# Side-chain changes in a nanobody designed against a STAS/SEC14 domain protein

The target is a bacterial STAS/SEC14 domain-containing protein.

Target sequence: MPISIDYDRKENVIYTKAEGVIKLDDIISYFSSAATSDLKKGYRVLADYSDAILELSNEDIYEMARRRKVMLDTDKKISIAVFCKEDLVFGLGRIYEALLDEDKYNVMIFRSQEEARKWLGV

Starting nanobody, numbered sequentially along the chain: QVQLQESGGGLVQPGGSLRLSCAASGYTSSNSSDNWVRQAPGEGREWVSGIKYRDGNTYYADSVKGRFTIARDNVKNTLYLLMDSLKSDDTAVYYCARVDFFLIPFLFKIYWGQGTQVTVSS

The two are predicted to dock like this:
């Protein structure tokens, strides 16, 4: 599966790995898996997108907009570390960080998994 | 639907200046950004600069900060990259790119222009 989820309940961390060509159905499956994971409050996310390529049509964009509601119902900021290797993805990550609501998301983009883990405390 | 067409590339001496333009039309949202990305021969794509639709804030790669300026004219639907103090390392094909972010997980769709060549040599 191009997007895999591993929830470490002990550390309360979601490990996400995306690799290969990512299509709309893969993203929908990811959201469904996350919704059924019974996450504890204050969970953190480590996302490895180093090998992922998006393959979405304009119609897929519309469908995602209709389905997607990024609502994280938590009293604490959620920490999300994104690990990526490519300069293009890393640079876009700076804009991604700025788009997220600081009251709900504490996001940082890293070039190495080691740095990302250190920042998350895992 | 998203259409991007670059212009303004050319040959310039080190220390020189150049202005790139991108005629941009089509879909945008508050989670969109317009960007410049470059690719030197035999290298990966390097994100250069971006401007966020939501608030107009600008972002720069460390390699170009202080030398390049991104701007958007919303009346003309035109994205600009003003390049000053050009170096041989800036030689590349420069692409205008529109990016739609899907926020969580960190996913995005990139729409590419055709590219314009910038060559910095003595």
């Amino acid at each position: 599966m191009p997007i895999s989820i591993d929830y470490d309940r002990k550390e309360n961390v979601i490990y996400t790995k995306a690799e290969g060509v990512i299509k709309l159905d893969d993203i929908i499956s990811y959201f469904s898996s996350a919704a059924t994971s019974d996450l504890k409050k204050g969970y953190r996310v480590l996302a490895d997108y180093s090998d992922a390529i998006l393959e979405l049509s304009n119609e897929d964009i519309y469908e995602m907009a209709r389905r997607r509601k990024v609502m994280l119902d938590t009293d604490k900021k959620i920490s999300i570390a994104v690990f990526c290797k490519e300069d293009l993805v890393f640079g876009l990550g700076r804009i991604y960080e700025a788009l997220l609501d600081e009251d709900k998301y504490n996001v940082m983009i890293f070039r190495s998994q080691e740095e990302a883990r250190k920042w998350l405390g895992v | 639907q998203v259409q991007l067409q670059e212009s303004g590339g050319g040959l310039v001496q080190p220390g020189g200046s150049l202005r790139l333009s991108c005629a941009a039309s089509g879909y945008t949202s508050s989670n969109s950004s317009d960007n410049w990305v470059r690719q030197a021969p035999g290298e990966g794509r390097e994100w250069v600069s971006g401007i966020k639709y939501r608030d107009g804030n600008t972002y720069y790669a460390d390699s170009v900060k202080g030398r390049f300026t991104i701007a958007r004219d919303n009346v003309k639907n035109t994205l600009y990259l003003l390049m000053d103090s050009l170096k041989s390392d800036d030689t590349a094909v420069y692409y205008c790119a529109r990016v739609d972010f899907f926020l969580i997980p960190f996913l995005f769709k990139i729409y590419w222009g055709q590219g314009t060549q910038v060559t910095v040599s003595s």

All structures and all shifts in binding described here come from computation, not measurement.

## CDR contacts with the target's hydrophobic surface

The first mutant changes binder Lys52 to Leu in CDR2, where the lysine lies against target Ile95, Ala98 and Leu99. In the prediction, this change seems inconsequential for binding, and the starting design remains the parent sequence. Leucine still reaches target Ile95 and Leu99, suggesting that a nonpolar chain suffices here.

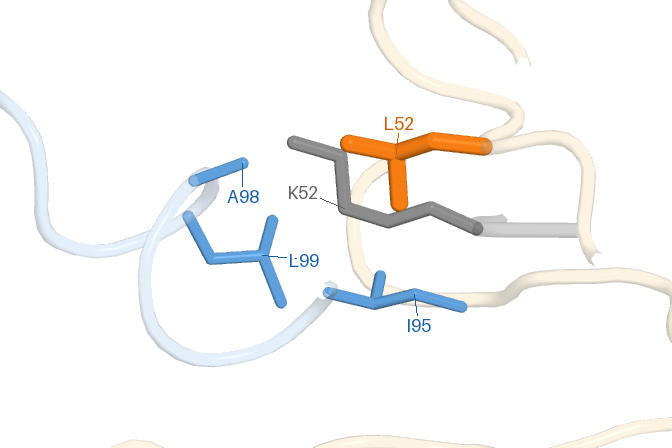
Binder Lys52 to Leu beside target Ile95, Ala98 and Leu99, with the old side chain gray, the new one orange and target residues blue. Dashes in these pictures mark polar contacts in a single prediction; the description keeps to bonds found in a majority of the models.

The next mutant combines Ser33 to Met in CDR1 with Phe106 to Tyr in CDR3. The serine touches target Ile95, and the phenylalanine sits among target Tyr49, Val82, Val89 and Tyr96. The pair greatly reduces predicted affinity and is discarded. No reliable binding pose emerges. A buried hydroxyl or crowding by methionine could be responsible.

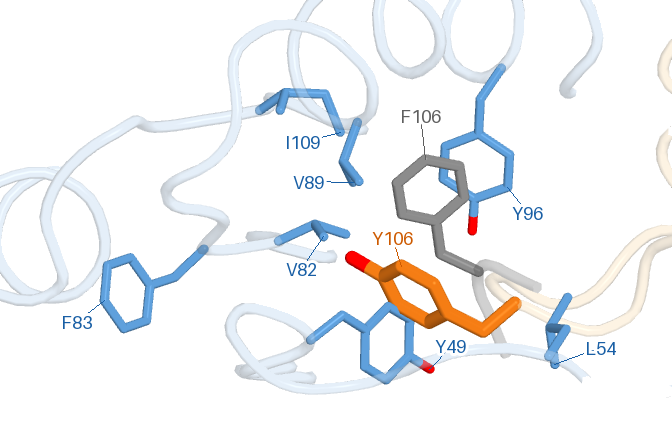
Binder Phe106 to Tyr, overlaid on the parent pose, near target Tyr49, Val82, Val89 and Tyr96.

Asp100 to Asn removes a charge from a CDR3 residue with no consistent target contact. It leaves the modelled hold on the target about as it was, and is not kept. Asparagine touches target Ile61, apparently to little effect.

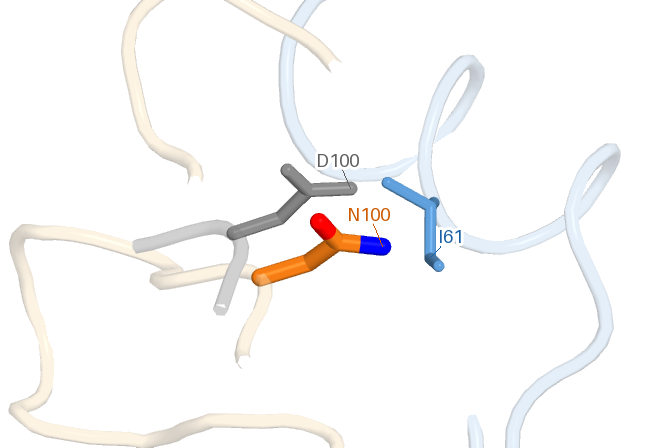
Binder Asp100 to Asn beside target Ile61.

Leu107 to Asp replaces a CDR3 side chain that rests on target Ile27 and Leu54. For this mutant, predicted binding is far lower than for the parent sequence. The binder can no longer be placed with confidence, probably because a carboxylate is costly to bury among hydrocarbon side chains.

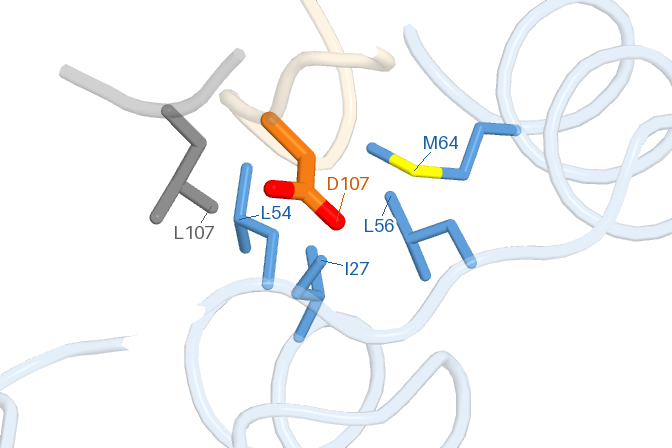
Binder Leu107 to Asp, overlaid on the parent pose, near target Ile27, Leu54, Leu56 and Met64.

## The CDR3 tip and its flanks

Binder Pro105 to Asp alters a residue nestled against target Tyr30, Phe31 and Tyr49. Placed in the parent sequence, it appears unfavorable to predicted binding and is dropped. Aspartate hydrogen-bonds to target Tyr30, and its backbone to Tyr49 and Tyr96, but the contact with Phe31 disappears. The new bonds may not repay the cost of stripping water from the charge.

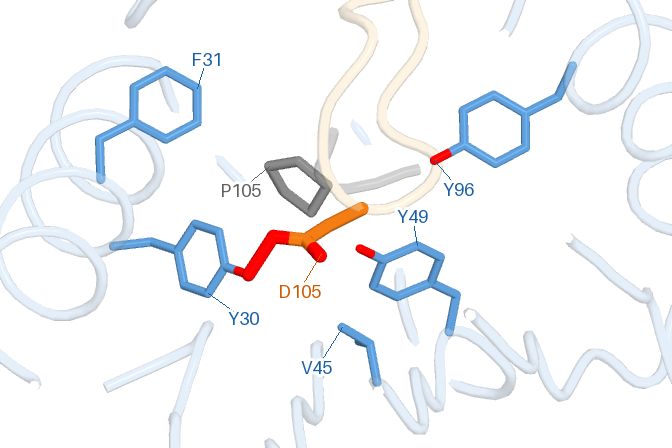
Binder Pro105 to Asp among target Tyr30, Phe31, Tyr49 and Tyr96.

Binder Lys52 to Leu is next paired with Ile104 to Tyr. The lysine lies along the target helix bearing Ile95, and the isoleucine touches target Ile80 and Tyr105. The pair enhances predicted affinity, and this mutant becomes the parent sequence. Tyr104 hydrogen-bonds to target Tyr30 and meets Phe31, Leu72 and Ile80, while Leu52 touches target Leu99. Since Leu52 alone is neutral, the gain probably comes from the tyrosine filling more space.

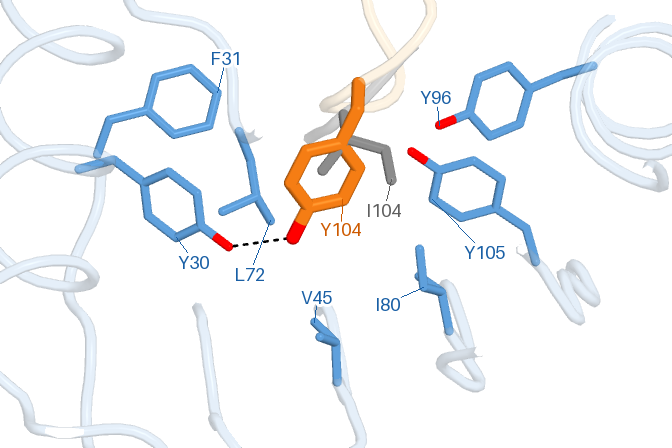
Binder Ile104 to Tyr near target Tyr30, Phe31, Leu72, Ile80 and Tyr105.

Binder Ser33 to Ala and Lys109 to Leu are made together. The serine adjoins target Ile95, while the lysine now hydrogen-bonds to target Asn58 and leans on Ile61. The changes leave the computed hold looser, so the parent sequence stands. Alanine keeps the serine's contact, and leucine meets target Leu56 and Ile61. Losing the lysine's hydrogen bond may matter, though this mutant cannot separate the two changes.

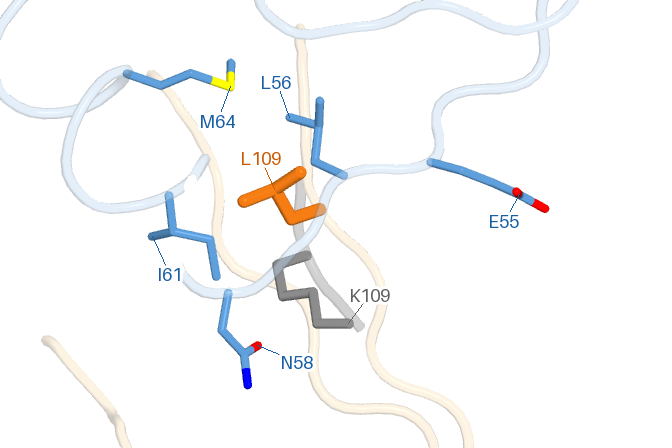
Binder Lys109 to Leu near target Glu55, Leu56, Asn58 and Ile61.

Binder Leu107 to Phe enlarges a side chain surrounded by target Ile22, Ile27, Leu54 and Leu56. For this change, predicted binding is higher, and it joins the parent sequence. The ring retains those neighbors and adds target Tyr49. It likely fills this hydrophobic pocket more completely, which also fits the poor result with aspartate.

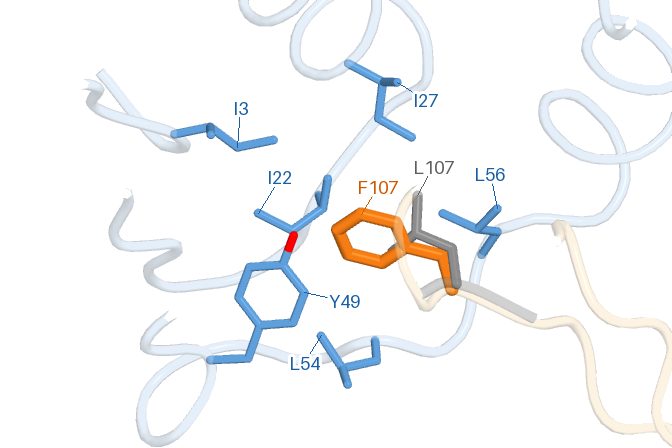
Binder Leu107 to Phe among target Ile22, Ile27, Tyr49, Leu54 and Leu56.

Another mutant joins Tyr53 to Leu in CDR2 with Pro105 to Gly in CDR3. The tyrosine has no lasting target contact, whereas the proline touches target Ile27, Tyr30 and Phe31. Together they seem favorable to modelled binding, and both are carried forward.

Leu53 also makes no stable contact. The Gly105 backbone hydrogen-bonds to target Tyr96 in place of binder Leu103, and binder Phe102 gains target Leu24 and Leu56, although binder Tyr104 loses its bond to target Tyr30. Glycine may let the loop settle differently, but neither change is tested alone.

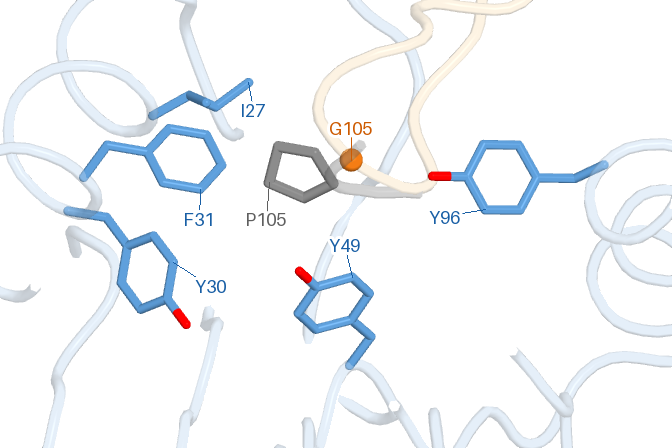
Binder Pro105 to Gly near target Ile27, Tyr30, Phe31 and Tyr96.

Binder Gly50 to Asn accompanies Tyr104 to Trp. The glycine only grazes target Ile95, and the tyrosine now lies among target Phe31, Met64, Val70 and Met71. The pair sharply reduces predicted affinity and is rejected. The binder docks differently, with Asn50 hydrogen-bonded to target Ser29 and the Trp104 backbone to target Arg66. Either larger side chain might obstruct the parent pose.

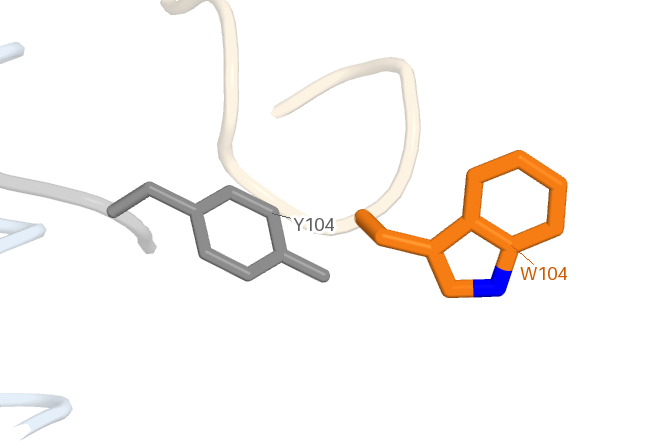
Binder Tyr104 to Trp, with the parent binder overlaid on the new pose and no target residue near enough to draw.

## The Ile95 helix and the CDR3 loop

Binder Phe101 to Ile replaces a ring lying across Leu92, Ile95, Tyr96 and Leu99 of the target helix. It leaves the predicted hold far looser than that of the parent sequence. No dependable pose is found. A shorter, branched side chain presumably cannot match the shape of this patch, despite being hydrophobic.

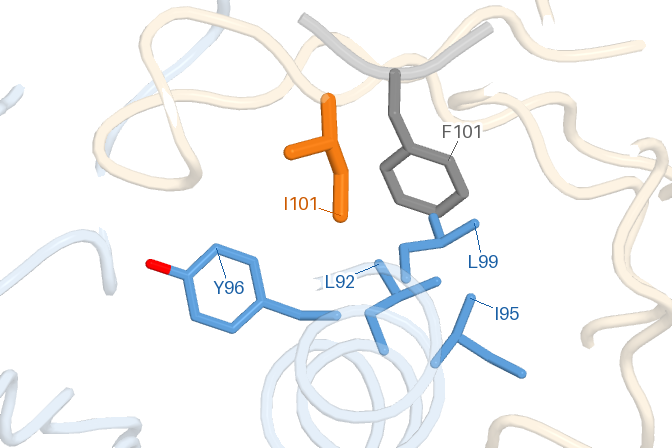
Binder Phe101 to Ile against target Leu92, Ile95, Tyr96 and Leu99.

Binder Ser33 to Ala, beside target Ile95, is now tested alone. Computed binding is essentially steady, and serine is retained. Alanine makes the same contact, so the hydroxyl seems dispensable. This points to Lys109 to Leu as the cause of the earlier paired loss, although the parent sequence has since changed.

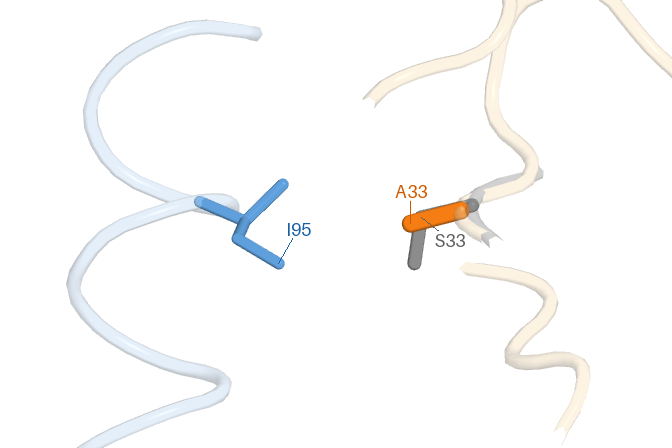
Binder Ser33 to Ala beside target Ile95.

Binder Tyr104 to Ile is combined with Gly105 to Asp. The tyrosine contacts target Phe31, Met64, Val70 and Met71, and the glycine backbone bonds to target Tyr96. In the parent sequence, the pair appears strongly unfavorable to predicted binding and is not adopted. Ile104 makes a backbone bond to target Tyr96 but none of the ring's contacts. Asp105 forms a salt bridge with target Arg68 and a backbone bond to Tyr49. Lost packing and a partly buried charge could each outweigh these bonds.

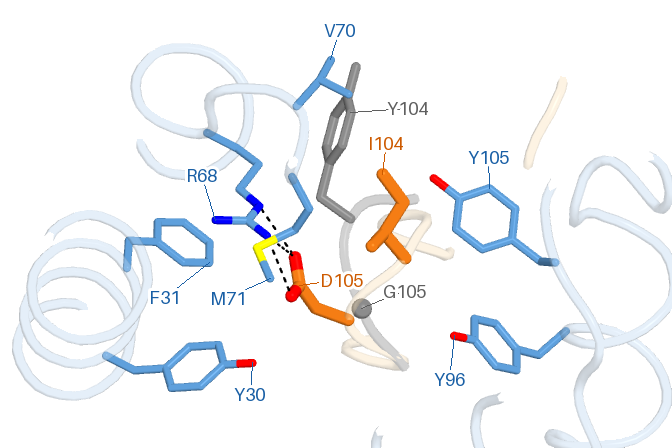
Binder Tyr104 to Ile and Gly105 to Asp, with the parent binder overlaid on the new pose, near target Phe31, Arg68, Val70, Met71 and Tyr96.

Binder Tyr104 to Pro removes the same ring from beside target Phe31, this time alongside Phe108 to Trp. The phenylalanine touches target Leu54, Glu55 and Leu92, and its backbone pairs with that of Leu54 and Leu56. These changes greatly reduce expected affinity, and neither is kept. Proline meets target Arg68, Tyr96 and Tyr105 instead of the tyrosine's partners. Tryptophan reaches target Val89 but loses the backbone pairing. Either disruption could explain the decline.

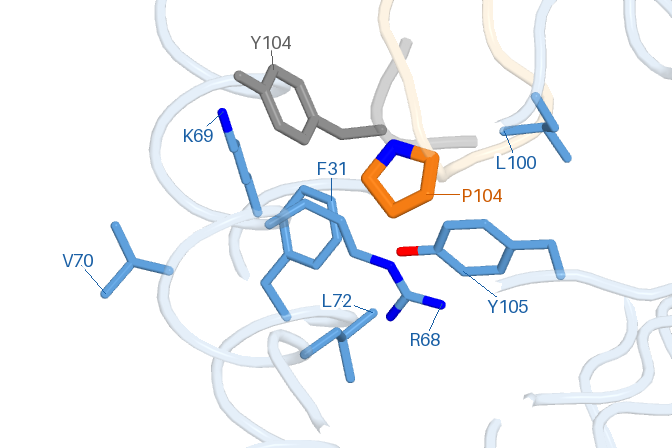
Binder Tyr104 to Pro near target Phe31, Arg68, Val70 and Tyr105.

Binder Tyr59 to Arg, at a CDR2 position resting on target Ile95 and Ala98, comes with Phe108 to His, beside target Leu54, Glu55 and Leu92. They leave the modelled hold looser, and the parent sequence is unchanged. Histidine preserves the contacts and backbone pairing, and arginine adds target Arg94. Both residues are more polar and may suit this surface less well. Binder Ser33 and Trp47 also lose touch with target Ile95.

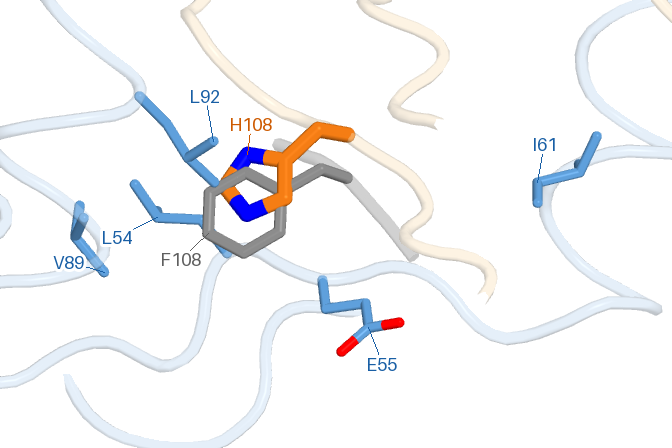
Binder Phe108 to His near target Leu54, Glu55, Val89 and Leu92.

Binder Phe101 to Tyr adds a hydroxyl to the ring covering target Leu92, Ile95, Tyr96 and Leu99. For this change, predicted binding is far lower, and phenylalanine stays. The ring keeps the same neighbors, so its contacts do not explain the loss. The hydroxyl may be poorly accommodated and disturb the loop, since binder Phe106 loses its backbone bond to target Tyr96.

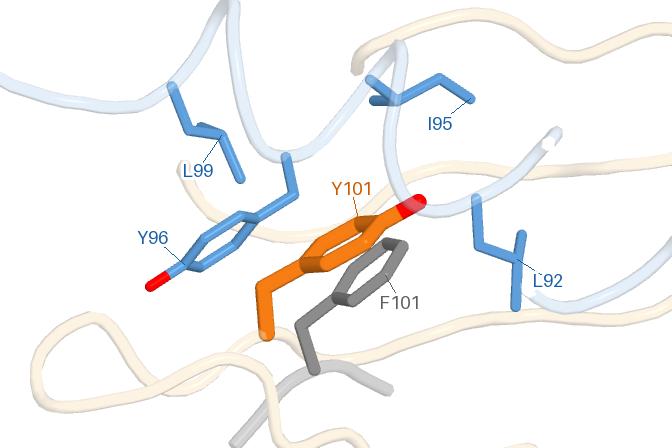
Binder Phe101 to Tyr against target Leu92, Ile95, Tyr96 and Leu99.

Binder Phe107 to Leu is paired with Lys109 to Leu. The ring occupies the pocket of target Ile22, Ile27, Tyr49, Leu54 and Leu56, while the lysine now touches target Ile61 and forms a salt bridge with Glu55. The pair strongly reduces predicted affinity relative to the parent sequence. The pose shifts, placing Leu107 against target Tyr30 and Tyr49, and Leu109 among target Ile27, Leu56, Ile61 and Met64. Removing the ring and the salt bridge may both contribute, in line with earlier mutants.

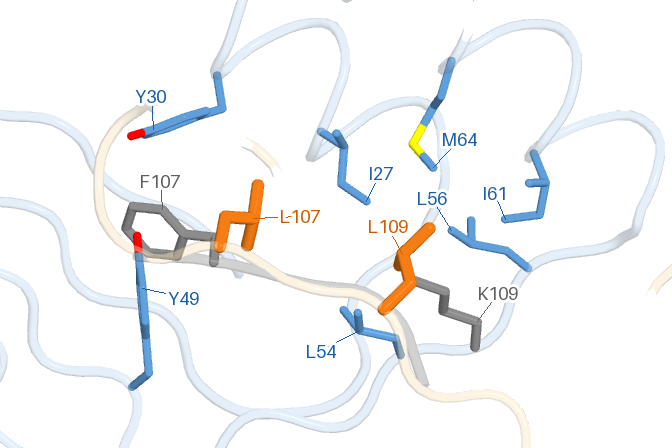
Binder Phe107 to Leu and Lys109 to Leu, with the parent binder overlaid on the new pose, near target Ile27, Tyr30, Tyr49, Leu56 and Ile61.

## The whole interface

The best design carries Lys52 to Leu, Tyr53 to Leu, Ile104 to Tyr, Pro105 to Gly and Leu107 to Phe. Its predicted binding is far better than that of the starting nanobody, and its interface is modelled with confidence.

Final sequence: QVQLQESGGGLVQPGGSLRLSCAASGYTSSNSSDNWVRQAPGEGREWVSGILLRDGNTYYADSVKGRFTIARDNVKNTLYLLMDSLKSDDTAVYYCARVDFFLYGFFFKIYWGQGTQVTVSS

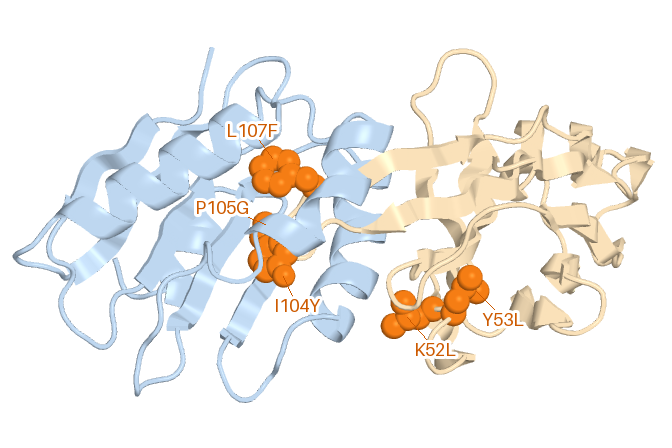
The final complex, with the target pale blue, the binder pale orange and side chains that differ from the start as orange spheres.

The predictions favor a binder whose CDR3 fits aromatic rings closely to the target's hydrophobic surface. Position 101 prefers phenylalanine over isoleucine or tyrosine on the target helix from Leu92 to Leu99. Position 104 does best with tyrosine near target Phe31, and position 107 with phenylalanine beside target Ile27 and Leu54. Binder Phe102, Phe106 and Phe108 complete this core, with Phe108 also pairing its backbone with the target's, though none of them is changed alone.

Around the core, the favored binder has glycine at 105, introduced together with Leu53, and lysine at 109 near target Glu55. Its framework residues Val37, Trp47 and Trp112 cover target Leu88 and remain untested. The single changes at binder positions 33, 52 and 100 make little difference.

The predictions argue against aspartate at binder positions 105 and 107, and against assuming that one hydrophobic or aromatic side chain can stand in for another. New hydrogen bonds or salt bridges do not by themselves signal better predicted binding, particularly when nonpolar contacts are lost in exchange.